Mutating a minibinder against a RelE/ParE family toxin

The target was a RelE/ParE family toxin from a type II toxin-antitoxin system of Alphaproteobacteria, possibly one domain of the protein. Its binding site spanned two helices and the N-terminal strand, with hydrophobic side chains bordered by charged ones.

Target sequence: MFRLRIAAAARADMDSIADFIRRDNPVRAESFIEEVARKIETIAERPMSFPLRTDLEGSFRSALHGSYLVIFGVRDEEVVIARVVHGARDIENLL

Starting binder, 86 residues: MSREELAELLREIARRILERGRGPIDARDFEAARRVIERLYGREEAERVLEALRSRPSVRPGRPGLFSFIFDVLEVALELRRERRR

This is the structural model for those sequences.
């Protein structure tokens, strides 16, 4: 299993997403937290099982969760969660 | 700790903090997290998790949001799991 680090931008992304969800559905915000955490746990265990984003500069990979993408990199046995973004946004401009 | 136990821990902590409403993480949120961690892990394991959390960004001035704290718990739990496998 790789070391895990979650970048400040990804943390801010999640705060924004969760605040958006909980306005209308606090229970869904709760379950969303659990779902993303489980996804990140899977990423930390098997990061190379997720596709490389050849459209992004650098060695970023993505993992799909519902309508969101978890964007991360792998370096020196460390997984860094870089962003969590909605839909098919232009991710290059966010990195 | 198992994947299922970690997922339950994170959801329970999130539920307690979300019931409080919006705002930065404060001492009440840490106390709520402590109680959940102790209930699920027992005192000894909870002490190691809580000690590691004290150095994380979510407990420093500038109070990050709920998910920054949840992610600190996740990072700590996975690092402790990784160390045990060595």
């Amino acid at each position: 299993m790789f070391r895990l680090r979650i970048a400040a931008a990804a943390r801010a992304d999640m705060d924004s997403i969760a605040d958006f969800i909980r306005r209308d559905n606090p229970v869904r915000a709760e379950s969303f937290i659990e779902e993303v955490a489980r996804k990140i746990e899977t990423i930390a265990e098997r990061p190379m099982s997720f596709p490389l984003r050849t459209d992004l500069e650098g060695s970023f990979r993505s993992a799909l969760h519902g309508s969101y993408l978890v964007i991360f990199g792998v370096r020196d046995e460390e997984v860094v969660i870089a962003r969590v973004v909605h839909g098919a946004r232009d991710i290059e401009n966010l990195l | 700790m198992s994947r299922e136990e970690l997922a339950e821990l994170l959801r329970e902590i999130a539920r307690r903090i979300l019931e409080r409403g919006r705002g930065p993480i404060d001492a009440r949120d840490f106390e709520a997290a402590r109680r959940v961690i102790e209930r699920l892990y027992g005192r000894e394991e909870a002490e190691r998790v809580l000690e590691a959390l004290r150095s994380r960004p979510s407990v420093r001035p500038g109070r990050p949001g709920l998910f920054s704290f949840i992610f600190d718990v996740l990072e700590v739990a996975l690092e402790l799991r990784r160390e045990r496998r060595r």

All structures and outcomes here were computed, and none was tested by experiment. In the starting model, the binder met the site mainly with its first and fourth helices. Each trial mutated the parent sequence, the best design up to that point. Residues belong to the binder unless marked as the target's.

In trial 1, leucine 18 to phenylalanine, aspartate 72 to glutamate and leucine 74 to valine made the binder far inferior to the parent sequence in predicted binding. Leu18 had rested against target Arg22 and Glu30, Asp72 had paired with target Arg11, and Leu74 had touched target Leu4, Ala37 and Ile40. The variant could not be placed reliably, and no single mutation could be blamed.

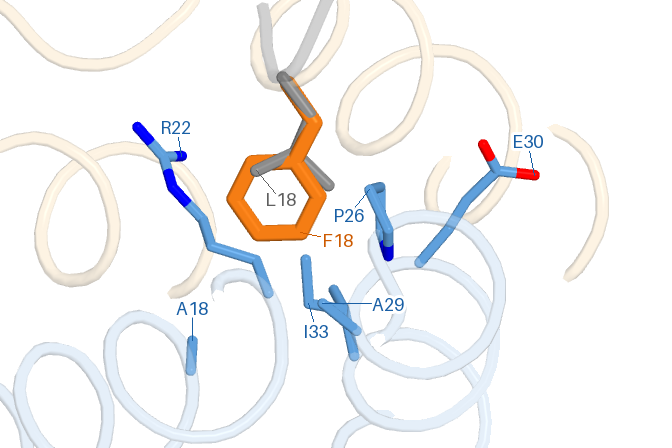
Leucine 18 to phenylalanine, overlaid on the parent's pose, with the old side chain gray, the new one orange, and target residues including Arg22, Glu30 and Ile33 blue. Dashes in these pictures mark polar contacts in a single prediction; the text goes by what most predictions agree on, which may be fewer bonds.

In trial 2, with leucine 18 to methionine, leucine 66 to asparagine and phenylalanine 67 to threonine, the modelled bond with the target was stronger. Flexible Met18 added a contact with target Ile33, while Asn66 replaced a hydrophobic loop residue that had only grazed the target. Thr67 gave up the ring's packing on target Met14 and Ala18 but added a hydrogen bond to target Asp15, a plausible use for a hydroxyl beside an acid. All three mutations were carried forward, their separate effects unknown.

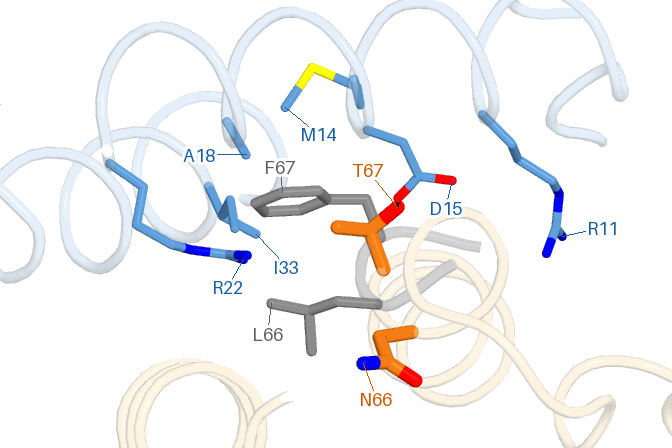
Phenylalanine 67 to threonine and leucine 66 to asparagine, with target Met14, Asp15, Ala18 and Ile33.

Trial 3 made one change, arginine 3 to phenylalanine, and the predicted outcome was an improvement. Near the start of the first helix, Arg3 had touched target Glu41 and hydrogen-bonded to target Thr42. Phe3 lay against target Glu41 and Glu45, perhaps using their aliphatic stems, and Arg11 regained a salt bridge to target Glu30. The mutation was kept.

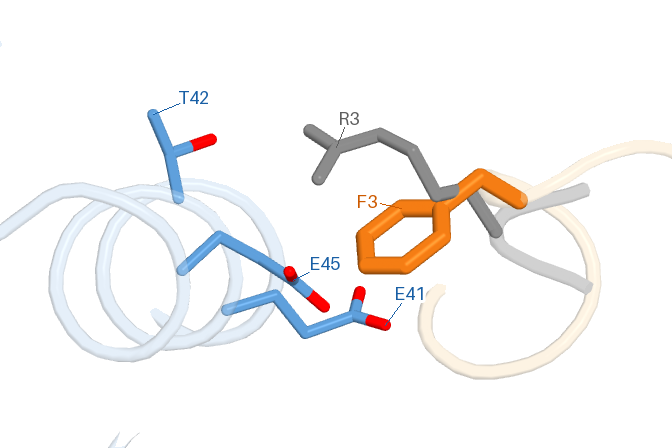
Arginine 3 to phenylalanine, with target Glu41, Thr42 and Glu45.

As for trial 4, threonine 67 to phenylalanine and leucine 74 to serine, the binder was predicted to bind far worse. No dependable pose emerged. Phe67 had been compatible with binding in the starting model, so suspicion fell more on small, polar Ser74, a poor substitute for leucine against target Ala37 and Ile40.

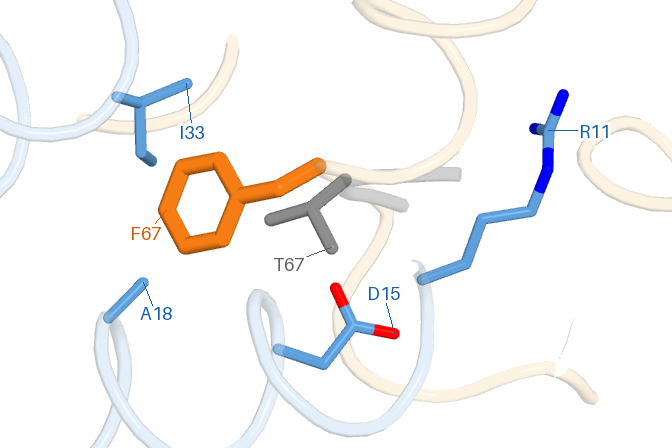
Threonine 67 to phenylalanine, with target Arg11, Asp15, Ala18 and Ile33.

In trial 5, arginine 15 to glutamate and arginine 22 to methionine appeared highly detrimental to computed binding. Glu15 put a negative charge beside target Glu30, and Met22, in a loop, lost the salt bridges to target Asp15 and Asp19. This acidic edge probably favored positive partners.

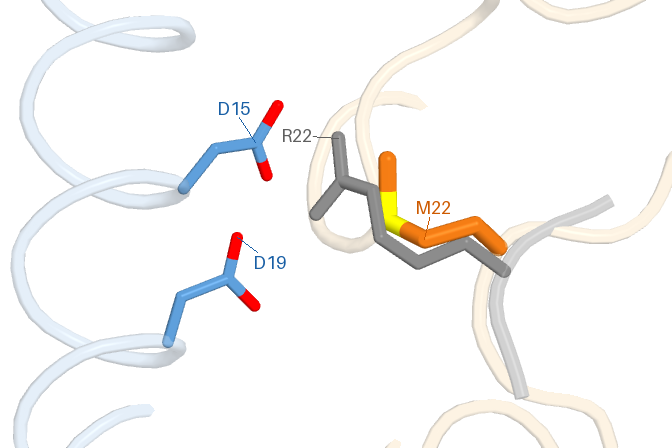
Arginine 22 to methionine, with target Asp15 and Asp19.

The trial 6 variant, arginine 15 to alanine, phenylalanine 71 to proline and glutamate 75 to aspartate, lost much of its predicted affinity. It had no trustworthy pose. Phe71 had nestled among hydrophobic target residues including Ile6, Met14 and Ile40, while Glu75 had reached target Arg11 and the backbone of target Ile6. Proline likely disturbed the fourth helix, and aspartate may have been too short.

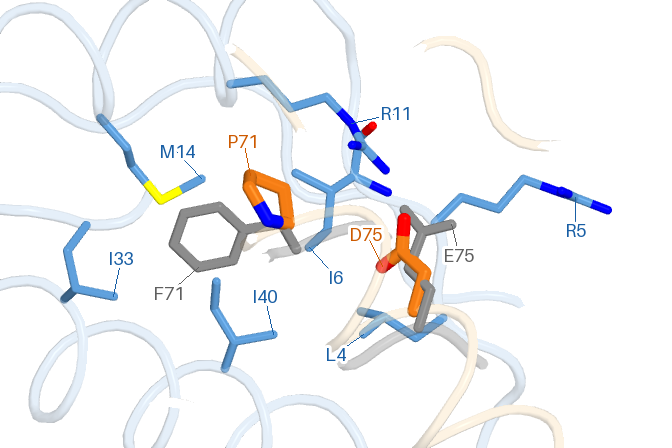
Phenylalanine 71 to proline and glutamate 75 to aspartate, overlaid on the parent's pose, with target Ile6, Arg11, Met14 and Ile40.

In trial 7, isoleucine 17 to valine and isoleucine 70 to leucine made the binder superior to the parent sequence in modelled binding. Leu70 kept the contact with target Ile33, which Val17 now brushed. Elsewhere, Leu10 reached target Ala37, Arg15 replaced Arg11 as the salt-bridge partner of target Glu30, and Asn66 hydrogen-bonded to target Asp19. Small changes of shape may have let the helices settle better, and both mutations were retained.

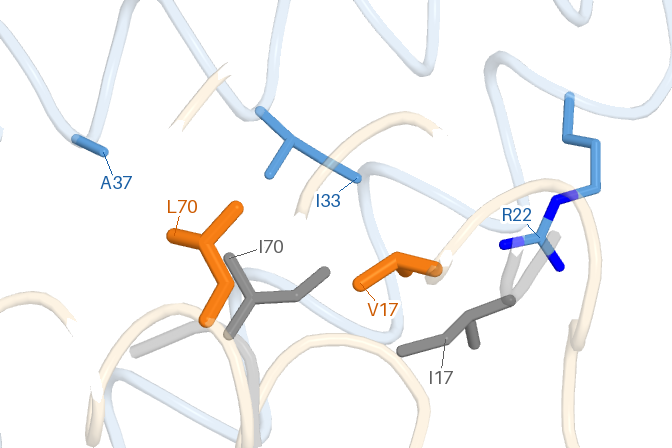
Isoleucine 70 to leucine and isoleucine 17 to valine, with target Arg22, Ile33 and Ala37.

In trial 8, with arginine 11 to lysine and leucine 70 to tyrosine, the predicted bond was weaker. Lys11 preserved the salt bridge to target Glu34, and Tyr70 touched target Ile33 and Ala37. However, Leu6, Ala7 and Leu10 all lost contacts, suggesting that the bulky ring or the lysine had shifted the first helix.

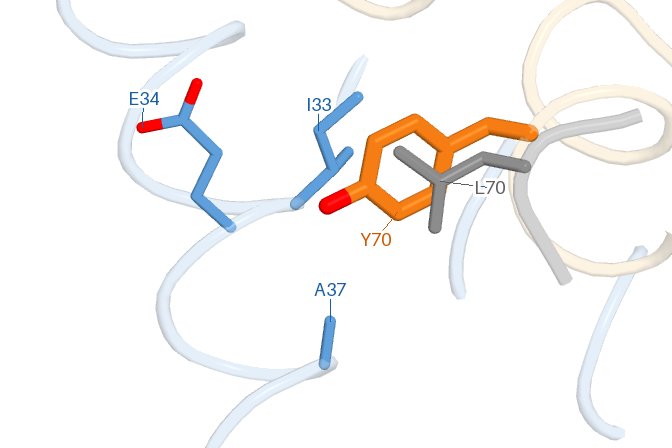
Leucine 70 to tyrosine, with target Ile33, Glu34 and Ala37.

Trial 9 changed tyrosine 41 to phenylalanine and phenylalanine 69 to leucine, and the outcome was a steep decline in computed binding. These positions, in the second and fourth helices, had no lasting contact with the target before or after. Asn66 lost its hydrogen bond to target Asp19, but the contacts hardly explained so large a drop.

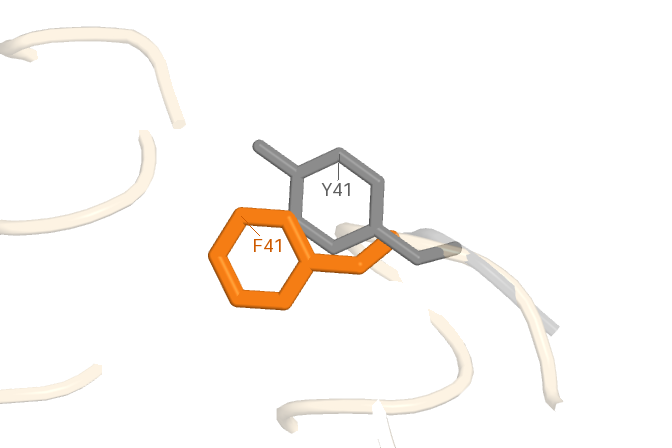
Tyrosine 41 to phenylalanine, with no target residue close enough to draw.

As for trial 10, phenylalanine 69 to leucine alone, the binder ended up binding worse in the prediction. Leu69 again stayed clear of the target, and the Asn66 hydrogen bond again disappeared. The milder decline implied that both mutations in trial 9 had carried a cost, perhaps through the binder's own fold.

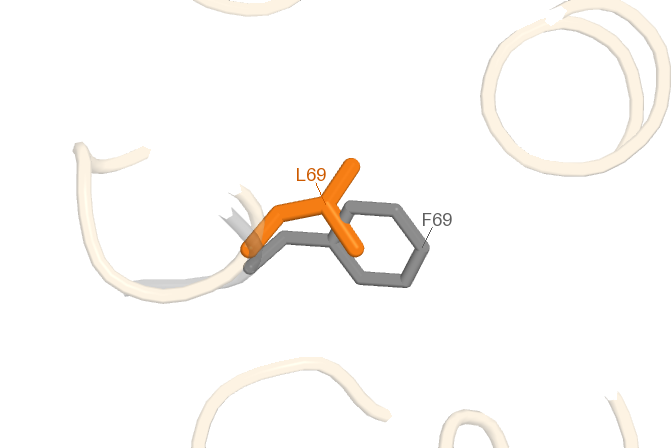
Phenylalanine 69 to leucine, with no target residue close enough to draw.

In trial 11, alanine 14 to serine, valine 17 to glutamine and arginine 85 to tyrosine appeared very harmful to predicted binding. The first two put polar groups where small hydrophobic residues had skimmed target Ile33. Tyr85 lost the arginine's contact with target Met1 and its salt bridge to target Glu45, and Arg15 let go of target Glu30. Any of these losses could have contributed.

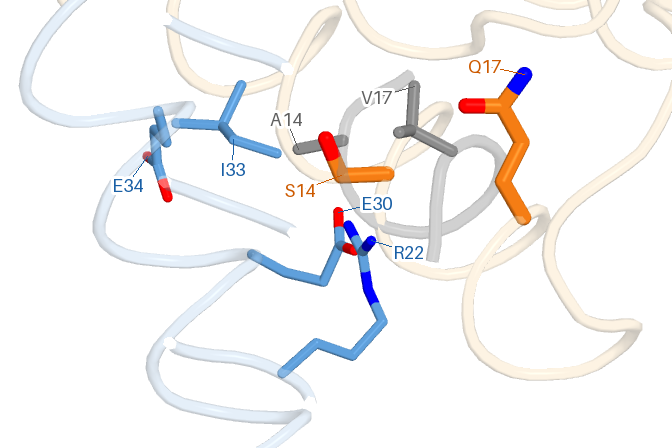
Alanine 14 to serine and valine 17 to glutamine, with target Arg22, Glu30, Ile33 and Glu34.

The trial 12 variant, threonine 67 to arginine and leucine 74 to phenylalanine, lost a great deal of modelled affinity. Locally it looked attractive: Arg67 paired with target Asp15 and Asp19, and Phe74 added target Ile6 to the leucine's contacts. Yet position 67 lost its hydrogen bonds to target Asp15, and Met18 withdrew from target Ala29 and Glu30. The larger side chains may have crowded the interface.

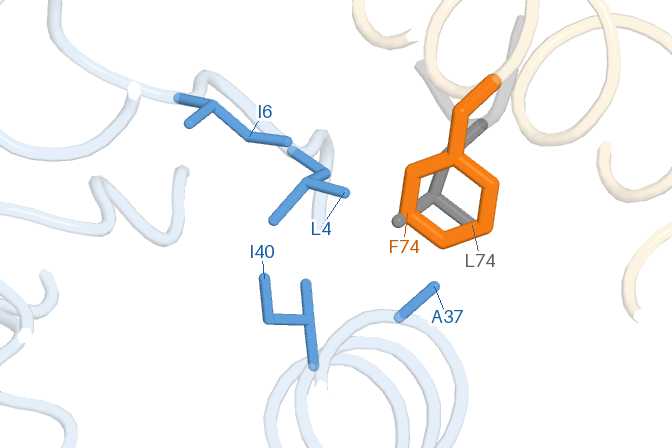
Leucine 74 to phenylalanine, with target Leu4, Ile6, Ala37 and Ile40.

In trial 13, leucine 74 to isoleucine and arginine 82 to glutamine made the binder far inferior in expected binding. Gln82 removed a like charge near target Arg3 and hydrogen-bonded to the backbone of target Met1 and Phe2. Ile74, however, kept only target Ala37, losing target Leu4 and Ile40. Branching closer to the backbone probably fitted this patch poorly.

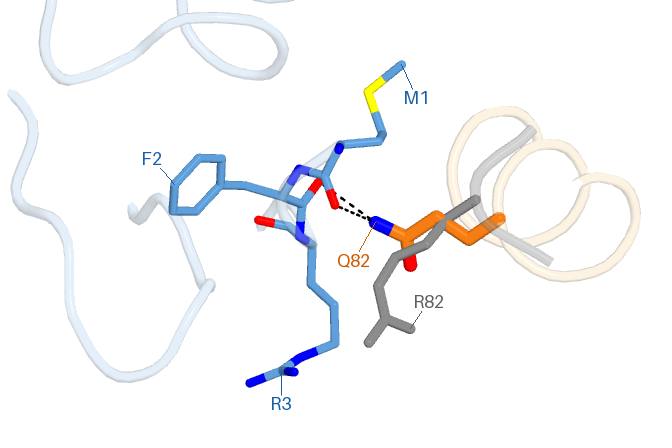
Arginine 82 to glutamine, with target Met1, Phe2 and Arg3.

In trial 14, with arginine 11 to lysine, leucine 78 to isoleucine and arginine 82 to glutamine, the computed bond was far weaker. Lys11 scarcely reached target Glu34, and Ile78 kept target Leu4 but lost target Met1 and Glu41. Gln82 again bonded to the target's backbone, but its own effect remained unresolved.

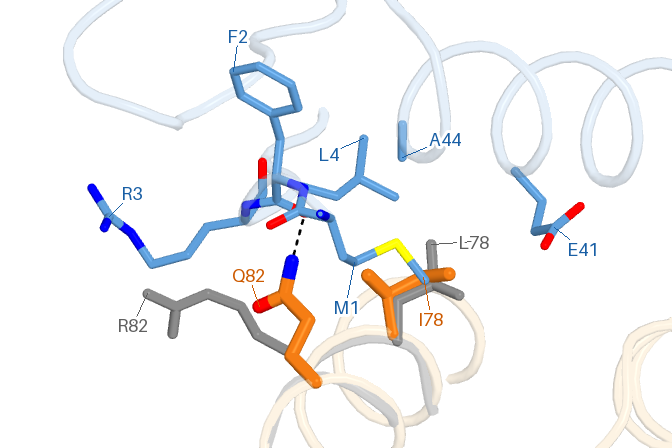
Arginine 82 to glutamine and leucine 78 to isoleucine, with target Met1, Phe2, Arg3, Leu4 and Glu41.

Trial 15 changed valine 49 to alanine, and predicted binding declined. Neither side chain at this third-helix position engaged the target, so the contacts offered no clear reason. The smaller residue may have loosened the binder's internal packing.

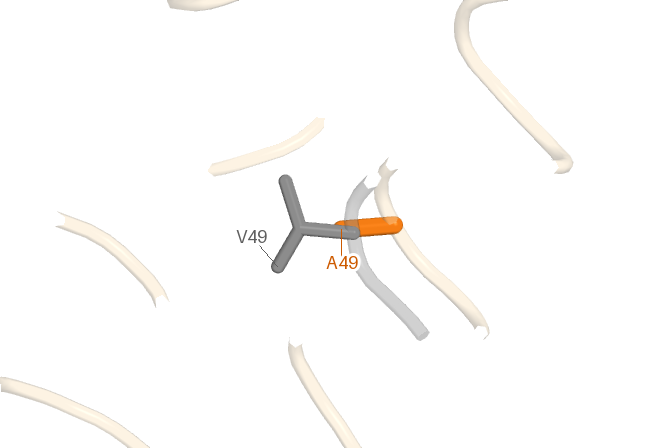
Valine 49 to alanine, with no target residue close enough to draw.

As for trial 16, phenylalanine 3 to arginine and isoleucine 13 to valine, the binder was predicted to bind better than the parent sequence, still that of trial 7. Arg3 gave up the ring's contacts and sat near the like-charged target Arg38. Val13 had no stable target contact, but Ala14 and Val17 now packed against target Ile33. Since trial 3 had favored phenylalanine, either Val13 supplied the gain or the preference at position 3 depended on its surroundings. Both mutations were kept.

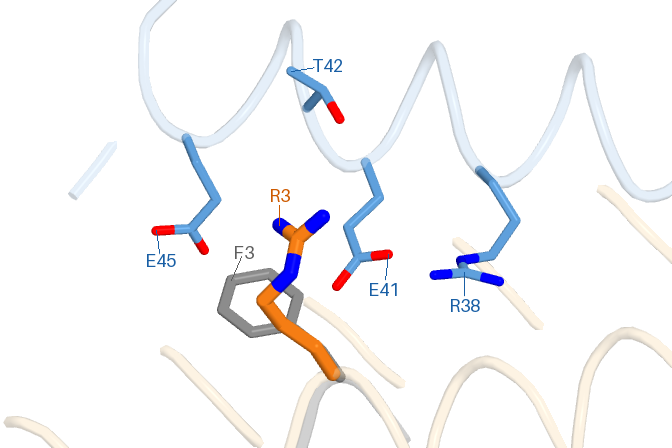
Phenylalanine 3 to arginine, with target Arg38, Glu41, Thr42 and Glu45.

In trial 17, tyrosine 41 to phenylalanine and serine 55 to glycine appeared detrimental to modelled binding. Neither position held a target contact that could explain this. Losing the tyrosine hydroxyl, or placing flexible glycine in the third helix, may have unsettled the fold.

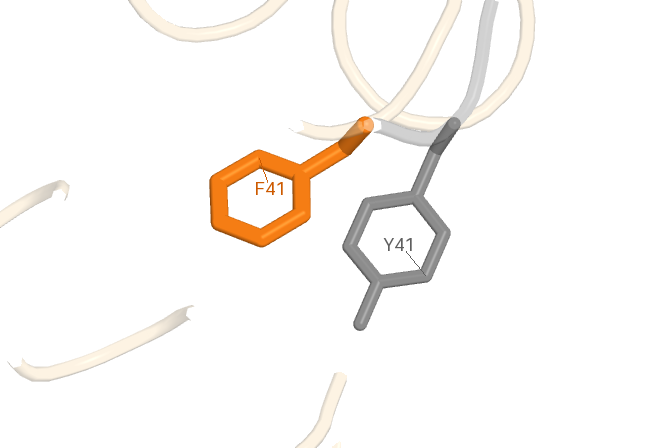
Tyrosine 41 to phenylalanine, with no target residue near enough to show.

The best design overall came from trial 16, with a confidently modelled interface and far better predicted binding than the start. It carried Val13, Val17, Met18, Asn66, Thr67 and Leu70, while position 3 had returned to arginine.

Final binder: MSREELAELLREVARRVMERGRGPIDARDFEAARRVIERLYGREEAERVLEALRSRPSVRPGRPGNTSFLFDVLEVALELRRERRR

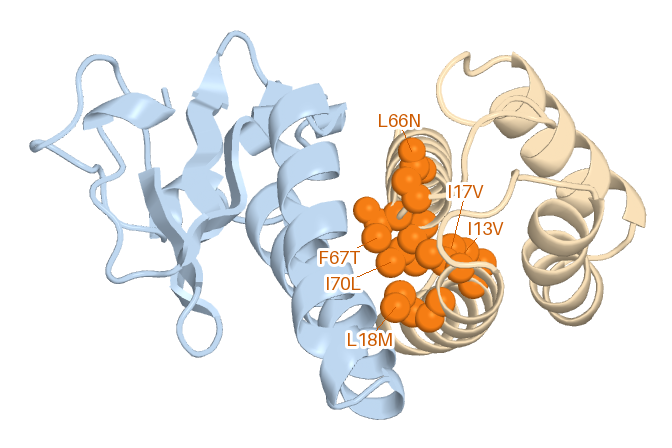
The final complex, with the target pale blue, the binder pale orange and side chains that differ from the start as orange spheres.

The predictions favored a closely fitted hydrophobic center: Phe71 against target Ile6, Met14 and Ile40, Leu74 against target Leu4, Ala37 and Ile40, and Leu78 against target Leu4. Every variant replacing Leu74 fared far worse, though each also carried other mutations. Around target Ile33, they favored the small or medium nonpolar side chains of Ala14, Val17, Met18 and Leu70, with Thr67 offering a hydroxyl to target Asp15.

At the rim, they favored complementary charges: arginines at 11, 15 and 22 for target Glu34, Glu30, Asp15 and Asp19, arginines at 81 and 85 for target Glu41 and Glu45, and Asp72 and Glu75 for target Arg11. They disfavored variants that broke these pairs, put proline or extra bulk in the center, or altered Tyr41, Val49 or Phe69 away from the interface.